# Nanobody variants against UPF0235 protein emb_1c0171

The target is UPF0235 protein emb_1c0171, from Actinomycetota.

Target sequence: MGVVFGVKVTPKARSNGCDGWSGAELAVRVTAAPDRGQANAAVCAVIADALGVPKSSVRVVRGHTSRHKLVEVDGVDEPDLERAFGPRPTPLL

Starting nanobody sequence: QLQLVESGGGLVQAGGSMRLSCAASRNIVDYALGWHRQAPGKQRELVAKIIDDRPSYADSVKGRFTISRDNTKNTVYLQMNSLKVEDTAVYYCAALNLDNFDSYWGQGTQVTVSS

Computed backbone of the complex, before any changes:
């Protein structure tokens, strides 16, 4: 069972990366254009890389055409997210 | 803003069944819903969640527990079958607002499984 959290995406950024929590959302920059297929794949790849999990373990479950997305990650727990991205202010679902 | 109240816990013999209910103070259509549990001396763990109409389960309860929701009654349920002593815990209902990602917790209900 995966953990689920919000993500705020900045497309067309100068570099890929995660910038920690902005409220309940993980801030993610991607160089990809805002095309939902390209941006969504890039978001999953950036998160997977930061967590050390396969990209197939990360998926967008809601907000496919929005910069505010709901992402699910298999094979990790709250401590794993905290280690990678810092403390989160709210419990995961 | 959202209040969650669990009910249905109590004492049950191993192998038995129990259904937990979680009543919400307002409409739950735009929320993801889930159940956590915390056994004595252990960390809280998520055991089941439902996002839209897609349920998912921890491996330890898969096949025995079923999460469901009734949006017309603003209620989420956890049907627990084939209960084991290790299922003994306080069970908490949780909700996540799918628009702003705020989360809410109930007060918990005790489930005790005796051998």
């Amino acid at each position: 069972m995966g953990v689920v959290f919000g993500v705020k995406v900045t497309p067309k950024a100068r570099s890929n990366g995660c910038d920690g929590w902005s409220g309940a959302e993980l801030a993610v920059r991607v160089t990809a254009a805002p095309d939902r297929g390209q941006a969504n794949a890039a978001v999953c790849a950036v998160i997977a890389d930061a967590l050390g999990v396969p990209k197939s373990s990360v998926r967008v479950v809601r907000g496919h055409t929005s910069r505010h997305k709901l992402v699910e990650v298999d094979g990790v727990d709250e401590p794993d997210l905290e280690r990678a991205f810092g403390p989160r202010p709210t419990p995961l679902l | 803003q959202l209040q969650l109240v669990e009910s249905g816990g109590g004492l049950v013999q191993a192998g038995g069944s129990m259904r937990l209910s979680c009543a919400a103070s307002r409409n739950i259509v735009d929320y993801a819903l889930g159940w956590h549990r915390q056994a004595p001396g252990k960390q809280r763990e998520l055991v089941a969640k439902i996002i839209d109409d897609r349920p998912s389960y921890a491996d330890s309860v898969k096949g025995r527990f079923t999460i469901s929701r009734d949006n017309t009654k603003n209620t989420v349920y956890l049907q627990m079958n084939s209960l084991k002593v290790e299922d003994t815990a306080v069970y908490y209902c949780a909700a996540l607002n799918l628009d702003n990602f705020d989360s809410y917790w109930g007060q918990g209900t005790q489930v005790t499984v005796s051998s």

All structures and binding effects described here are predicted by computation rather than measured in a laboratory.

## 1. A58P+L96H

With A58P+L96H, predicted binding to the target gets far worse. In the starting binder, L96 of CDR3 rests against target L93, while A58 of CDR2 only grazes target M1. The mutant cannot be placed reliably on the target. Putting a polar ring into a leucine-to-leucine contact is a plausible cause, but the proline could also distort the backbone. The starting design remains the parent sequence.

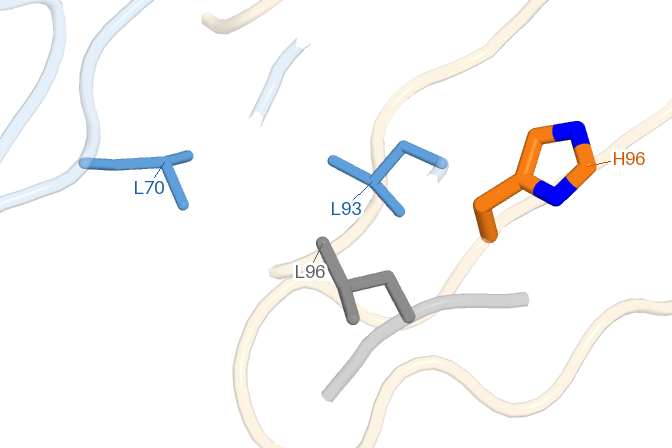
L96H is shown beside target L70 and L93, with the old side chain in gray, the new one in orange and target residues in blue. Only one of the repeated predictions is pictured each time, with dashes for its possible hydrogen bonds; the discussion ignores those that don't recur across predictions.

## 2. I51L

The binder bearing I51L is predicted to stick to the target better than the parent sequence. In CDR2, isoleucine only brushes target V4, whereas leucine lightly reaches target L70 too. Elsewhere, binder S103 settles against target P91. The two side chains have the same size and hydrophobic character, so branching farther from the backbone probably gives a better fit. This mutant becomes the parent sequence.

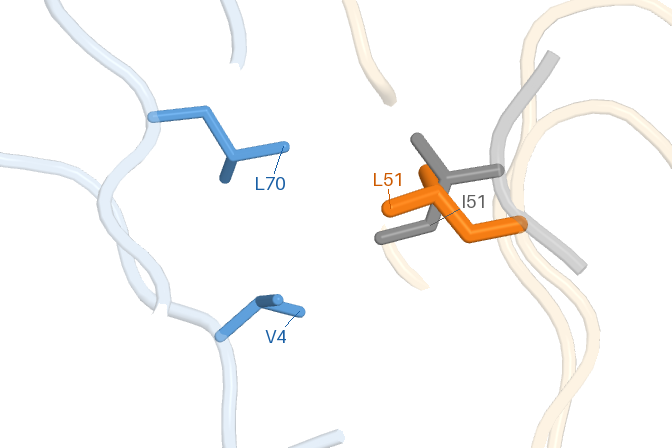
I51L is shown beside target V4 and L70.

## 3. A32V+L98M

The model says A32V+L98M strengthens the interface. In CDR1, A32 hardly reaches target L93, but valine sits against both V4 and L93. In CDR3, methionine keeps the contact of L98 with target R62 and extends to L70. Either change may help by filling hydrophobic space.

Binder D30 and D99 now form salt bridges with target R62 in place of binder D52. Binder K49 gains contact with target V3 but loses its hydrogen bond to the G2 backbone, and binder S103 loses its bond to the backbone of target P91. Both changes join I51L in the parent sequence.

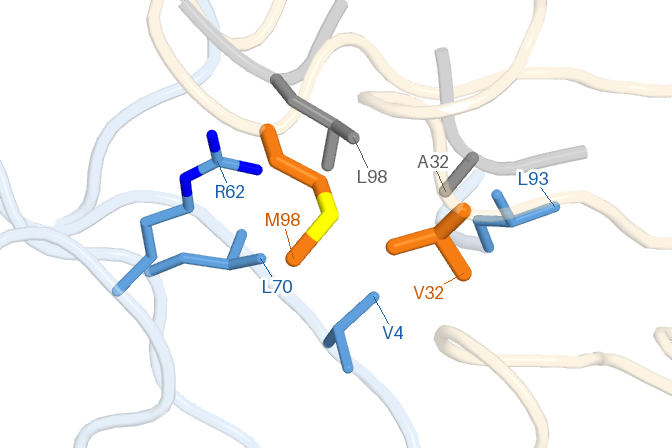
A32V+L98M is shown with target V4, R62, L70 and L93.

## 4. Y57F

When it comes to Y57F, computed binding stays about where it was. With or without its hydroxyl, this CDR2 ring only skims target M1, so the hydroxyl appears to contribute little. The change is not kept.

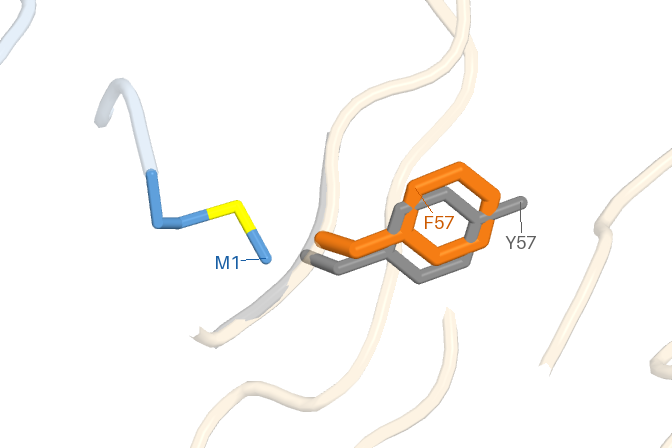
Y57F is shown next to target M1.

## 5. V32I

The binder carrying V32I is expected to hold the target far less well than the parent sequence. Isoleucine meets target V4 and L93 just as valine does, but neighboring contacts shift. Binder H36 loses its hydrogen bond to the backbone of target L92, binder F101 leaves target H68, and binder K49 trades contact with target V3 for a hydrogen bond to the G2 backbone. The extra carbon may wedge apart an already snug fit. Valine stays.

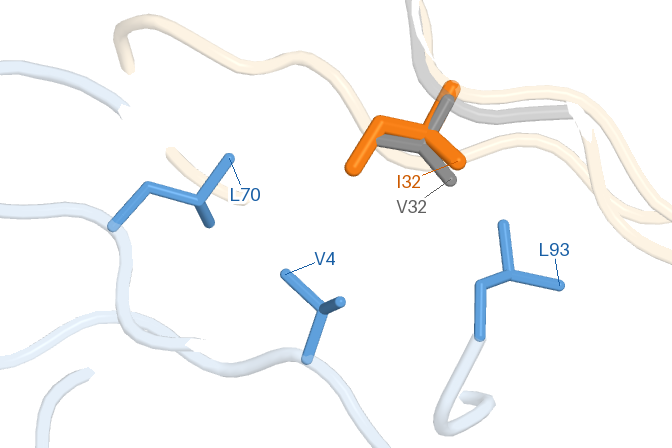
V32I is shown among target V4, L70 and L93.

## 6. L51D+L96D

According to the model, L51D+L96D greatly weakens the interface. In the parent sequence, binder L51 lies against target V61 and binder L96 against target L93, but the mutant has no dependable bound arrangement. Burying carboxylates against hydrocarbon is costly, which likely explains the loss, though the share of each change is unknown. Both leucines are retained.

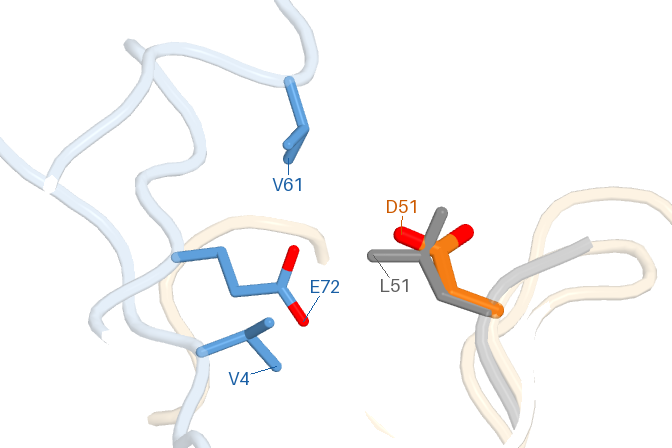
L51D is laid onto the earlier design's pose, beside target V4, V61 and E72.

## 7. L33Y+L96F

With L33Y+L96F, predicted binding falls sharply. Position 33 in CDR1 has only marginal contact with target L93 before and after. Binder F96 keeps the leucine's contact with target L93 and adds F5 and L70, and binder D52 gains a salt bridge to target R62. However, binder H36 loses its hydrogen bond to target L92, and binder K49 and F101 part from target V3 and H68, respectively. One or both rings may be too bulky for the surrounding fit, and neither is kept.

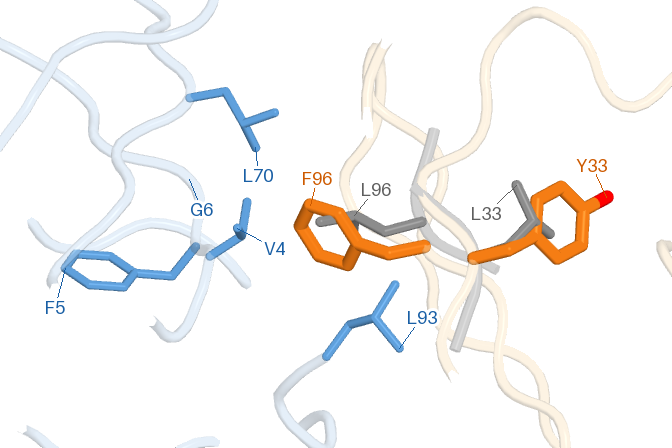
L33Y+L96F is shown with target V4, F5, G6, L70 and L93.

## 8. K49V

The K49V binder is predicted to stick less well than the parent sequence. This CDR2 lysine runs along target G2, V3 and L93 and forms a salt bridge with E72. Valine retains only the L93 contact, and a new hydrogen bond from binder S56 to the backbone of target G2 does not make up the difference. Length and positive charge both seem useful here, and lysine stays.

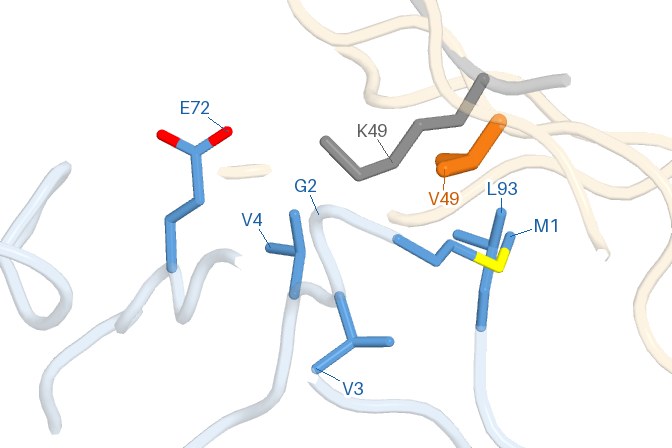
K49V is shown with target M1, G2, V3, V4, E72 and L93.

## 9. F101M

The model has F101M weakening the interface. In CDR3, F101 covers target strand residues G6, E25, H68, K69 and L70. Methionine reaches all of these except H68. A flexible chain probably covers this patch less completely than a flat, rigid ring. The parent sequence is unchanged.

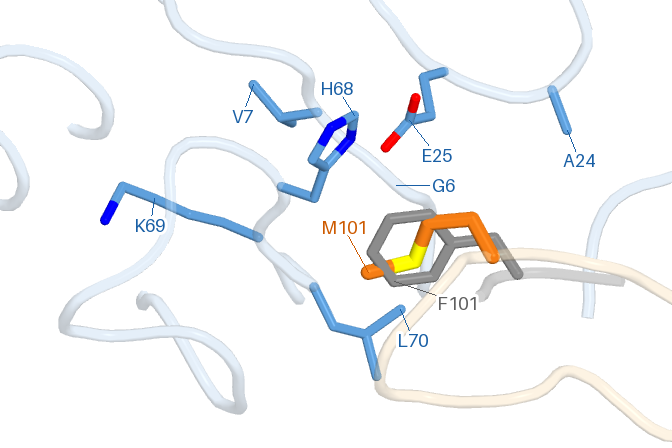
F101M is shown against target G6, V7, A24, E25, H68, K69 and L70.

## 10. G34L+A58W

For G34L+A58W, modelled binding gets worse. G34 in CDR1 lightly touches target L93, while leucine finds no lasting target contact. Binder position 58 stays at the fringe of target M1. Binder V32 and L46 both lose target L93, and binder H36 loses its hydrogen bond to target L92, although binder K49 gains one to the target G2 backbone. This suggests that L34 crowds the target's tail, but the tryptophan may also contribute. Both changes are dropped.

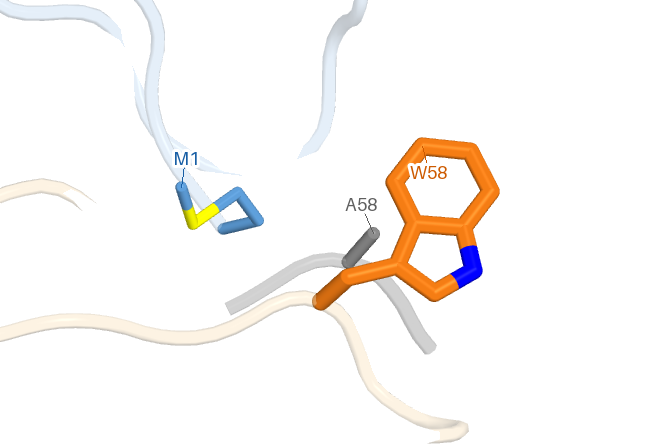
A58W is shown next to target M1.

## 11. V29I

The binder bearing V29I is expected to stick about as well as the parent sequence. Neither side chain at this CDR1 position stays in contact with the target, which probably explains why the extra carbon makes little difference. The change is not carried forward.

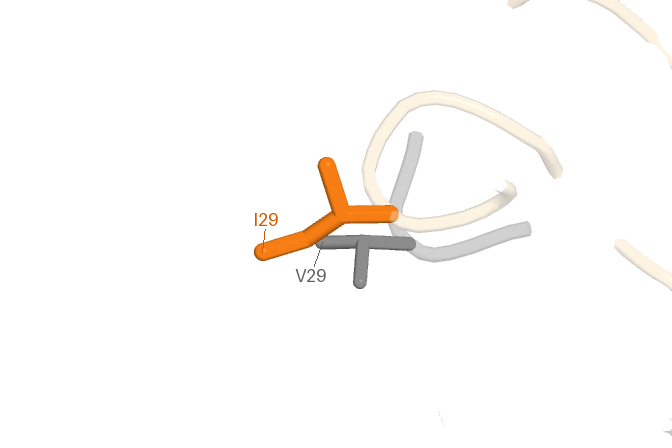
V29I is shown with no target residue close enough to draw.

## 12. D99I+F101M

In the model, D99I+F101M weakens the interface. D99 in CDR3 forms a salt bridge with target R62, whereas isoleucine has no stable partner on the target. Binder D30 also loses its bridge to that arginine, while binder D52 gains one. Binder M101 again misses target H68. Since F101M is unfavorable alone, the cost of D99I is uncertain. Neither change is kept.

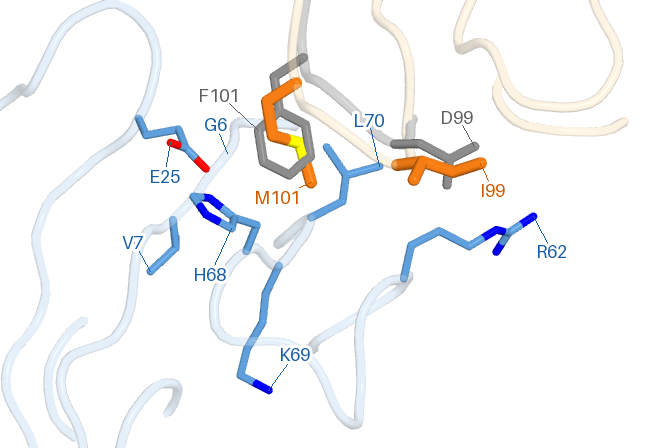
D99I+F101M is shown with target G6, V7, E25, R62, H68, K69 and L70.

## 13. M98K

When it comes to M98K, predicted binding declines. Like methionine, the lysine in CDR3 lies along target R62 and L70, but it brings a positive charge close to the arginine. With those contacts preserved, repulsion is the likely explanation. Methionine stays.

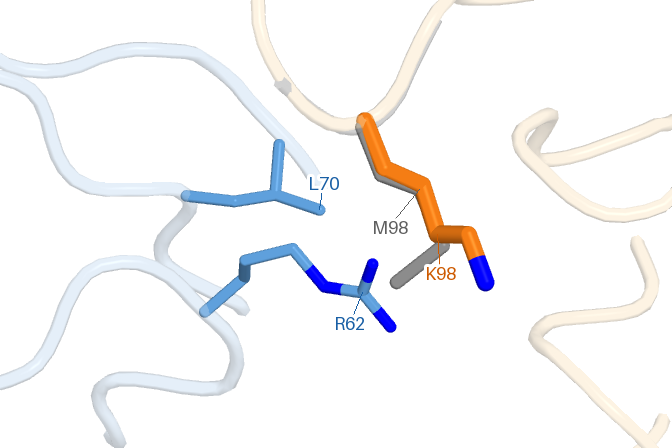
M98K is shown beside target R62 and L70.

## 14. V32P

The binder with V32P is computed to hold the target less well than the parent sequence. Valine fits against target V4 and L93, whereas proline only grazes R62, L70 and L93. Binder D30 and D99 lose their salt bridges to target R62, which instead takes a backbone hydrogen bond with D30 and a bridge with binder D52. Binder K49 exchanges its contact with target V3 for a bond to the G2 backbone. Proline probably underfills the site and may reshape CDR1. It is not kept.

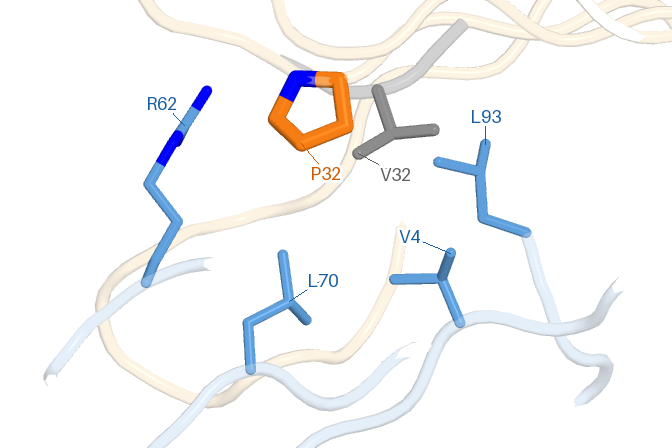
V32P is shown with target V4, R62, L70 and L93.

## 15. Y57K

The model says Y57K leaves the interface about as strong as before. Lysine, like tyrosine, makes only glancing contact with target M1. This CDR2 position accepts a ring or a charged chain, as expected of a site at the edge of the interface. The parent sequence keeps tyrosine.

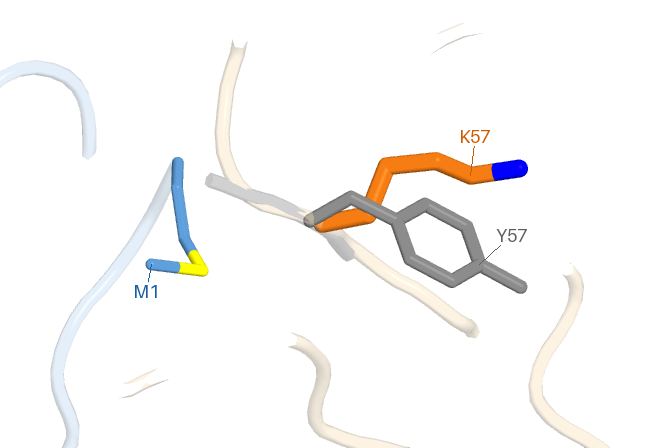
Y57K is shown next to target M1.

## 16. L51F

With L51F, computed binding gets much worse. Binder L51 rests against target V61, and phenylalanine keeps that contact while adding L70. The contacts alone do not explain the drop, though the larger, stiffer ring may fit only under strain. Leucine stays.

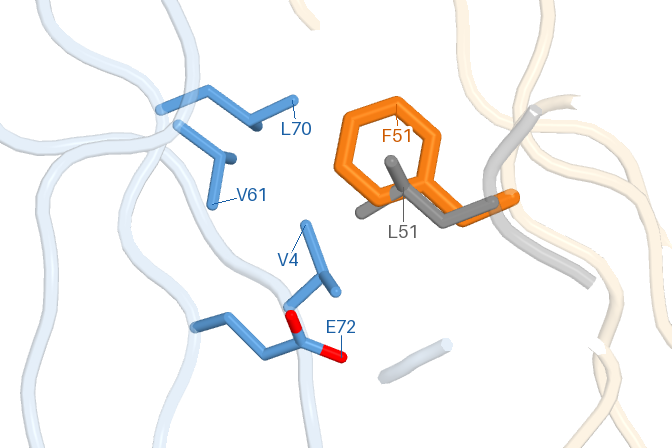
L51F is shown with target V4, V61, L70 and E72.

## 17. R54E

The binder carrying R54E is predicted to stick worse than the parent sequence. R54 in CDR2 forms a salt bridge with target E72 while sitting near the positive target R59. Glutamate reverses this, pairing with R59 and facing the negative E72. Binder K49 also gains a hydrogen bond to the target G2 backbone. Each residue has both an attraction and a repulsion, but pairing with E72 appears to be the better trade. Arginine is retained.

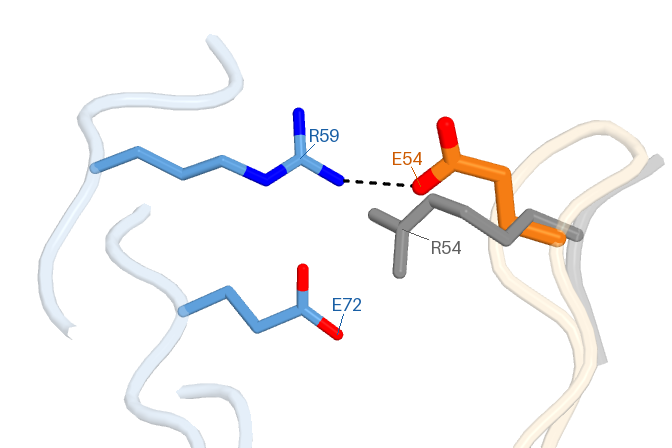
R54E is shown beside target R59 and E72.

## 18. G34I

The model indicates that G34I weakens the interface. Isoleucine in CDR1 presses against target L93, which glycine scarcely reaches. In exchange, binder V32 loses that same leucine and binder H36 loses its hydrogen bond to target L92. Binder K49 shifts from target V3 to a bond with the G2 backbone. As in the mutant containing G34L, a bulky side chain seems to take up room that the target's tail needs. Glycine stays.

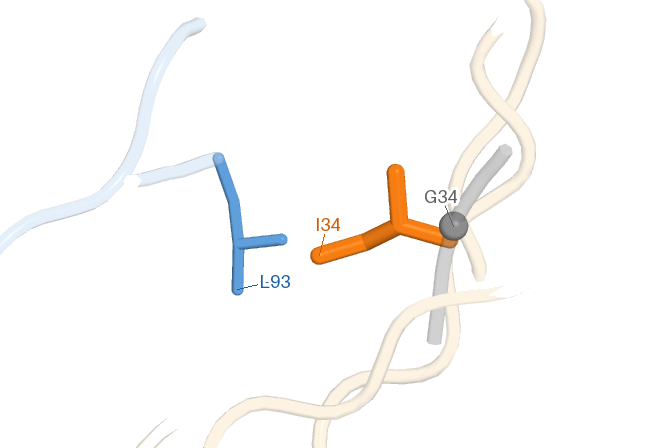
G34I is shown next to target L93.

## 19. F101W

For F101W, predicted binding gets far worse. Tryptophan in CDR3 keeps target G6, E25 and L70, adds A24 and forms a hydrogen bond to E25, but gives up H68 and K69. Elsewhere, binder L51 gains target V4, and binder A94 and L96 gain target L92, while binder K49 loses target V3 and binder W105 loses target P91. The larger ring appears to shift how the whole binder sits. The change is not kept.

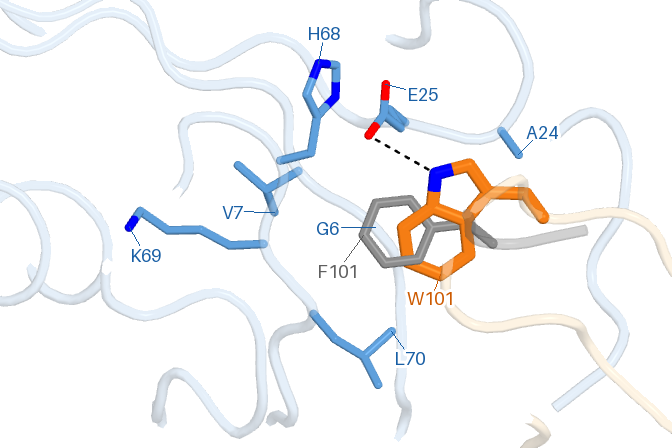
F101W is shown against target G6, V7, A24, E25, H68, K69 and L70.

## The final design and what the target wants

The best design is mutant 3, which carries A32V+I51L+L98M relative to the start. It is predicted to bind far better than the starting nanobody, with moderate confidence in the modelled interface.

Final sequence: QLQLVESGGGLVQAGGSMRLSCAASRNIVDYVLGWHRQAPGKQRELVAKILDDRPSYADSVKGRFTISRDNTKNTVYLQMNSLKVEDTAVYYCAALNMDNFDSYWGQGTQVTVSS

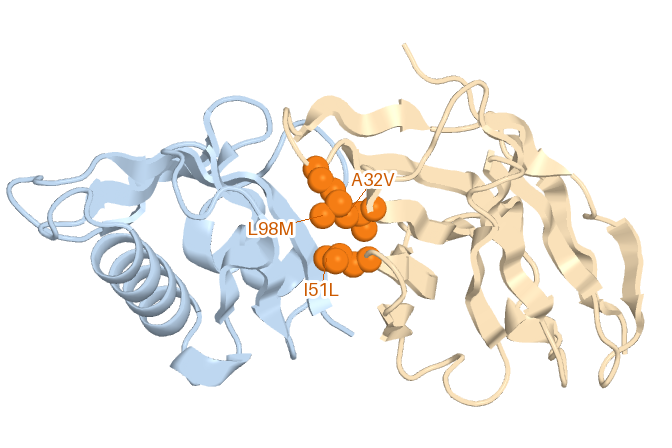
The whole final complex is shown with the target in pale blue, the binder in pale orange and the side chains that differ from the start as orange spheres.

Against the target's strands, the predictions favor hydrophobic side chains of closely matched size: binder V32 at target V4, L51 at target V61, M98 at target R62 and L70, and F101 across target G6, E25 and H68 to L70. The target's C-terminal L93 is surrounded by binder V32, H36, L46, K49 and L96, with G34 apparently leaving it room. Leucine looks preferable at binder position 96, although its replacements all come paired with another change. The framework also holds this tail, through the hydrogen bond from H36 to the target L92 backbone and the contact of W105 with target P91.

For charge, the predictions favor long, positive side chains at binder positions 49 and 54, facing target E72. Acidic D30 and D99 complement target R62, though their separate value is untested. Binder positions 29 and 57 tolerate the changes tried without gaining from them.

The predictions disfavor extra bulk beyond V32, G34, L51 and F101, even where it adds contacts. They also argue against proline at 32, methionine at 101, aspartates at 51 and 96 together, and a positive charge at 98 beside target R62.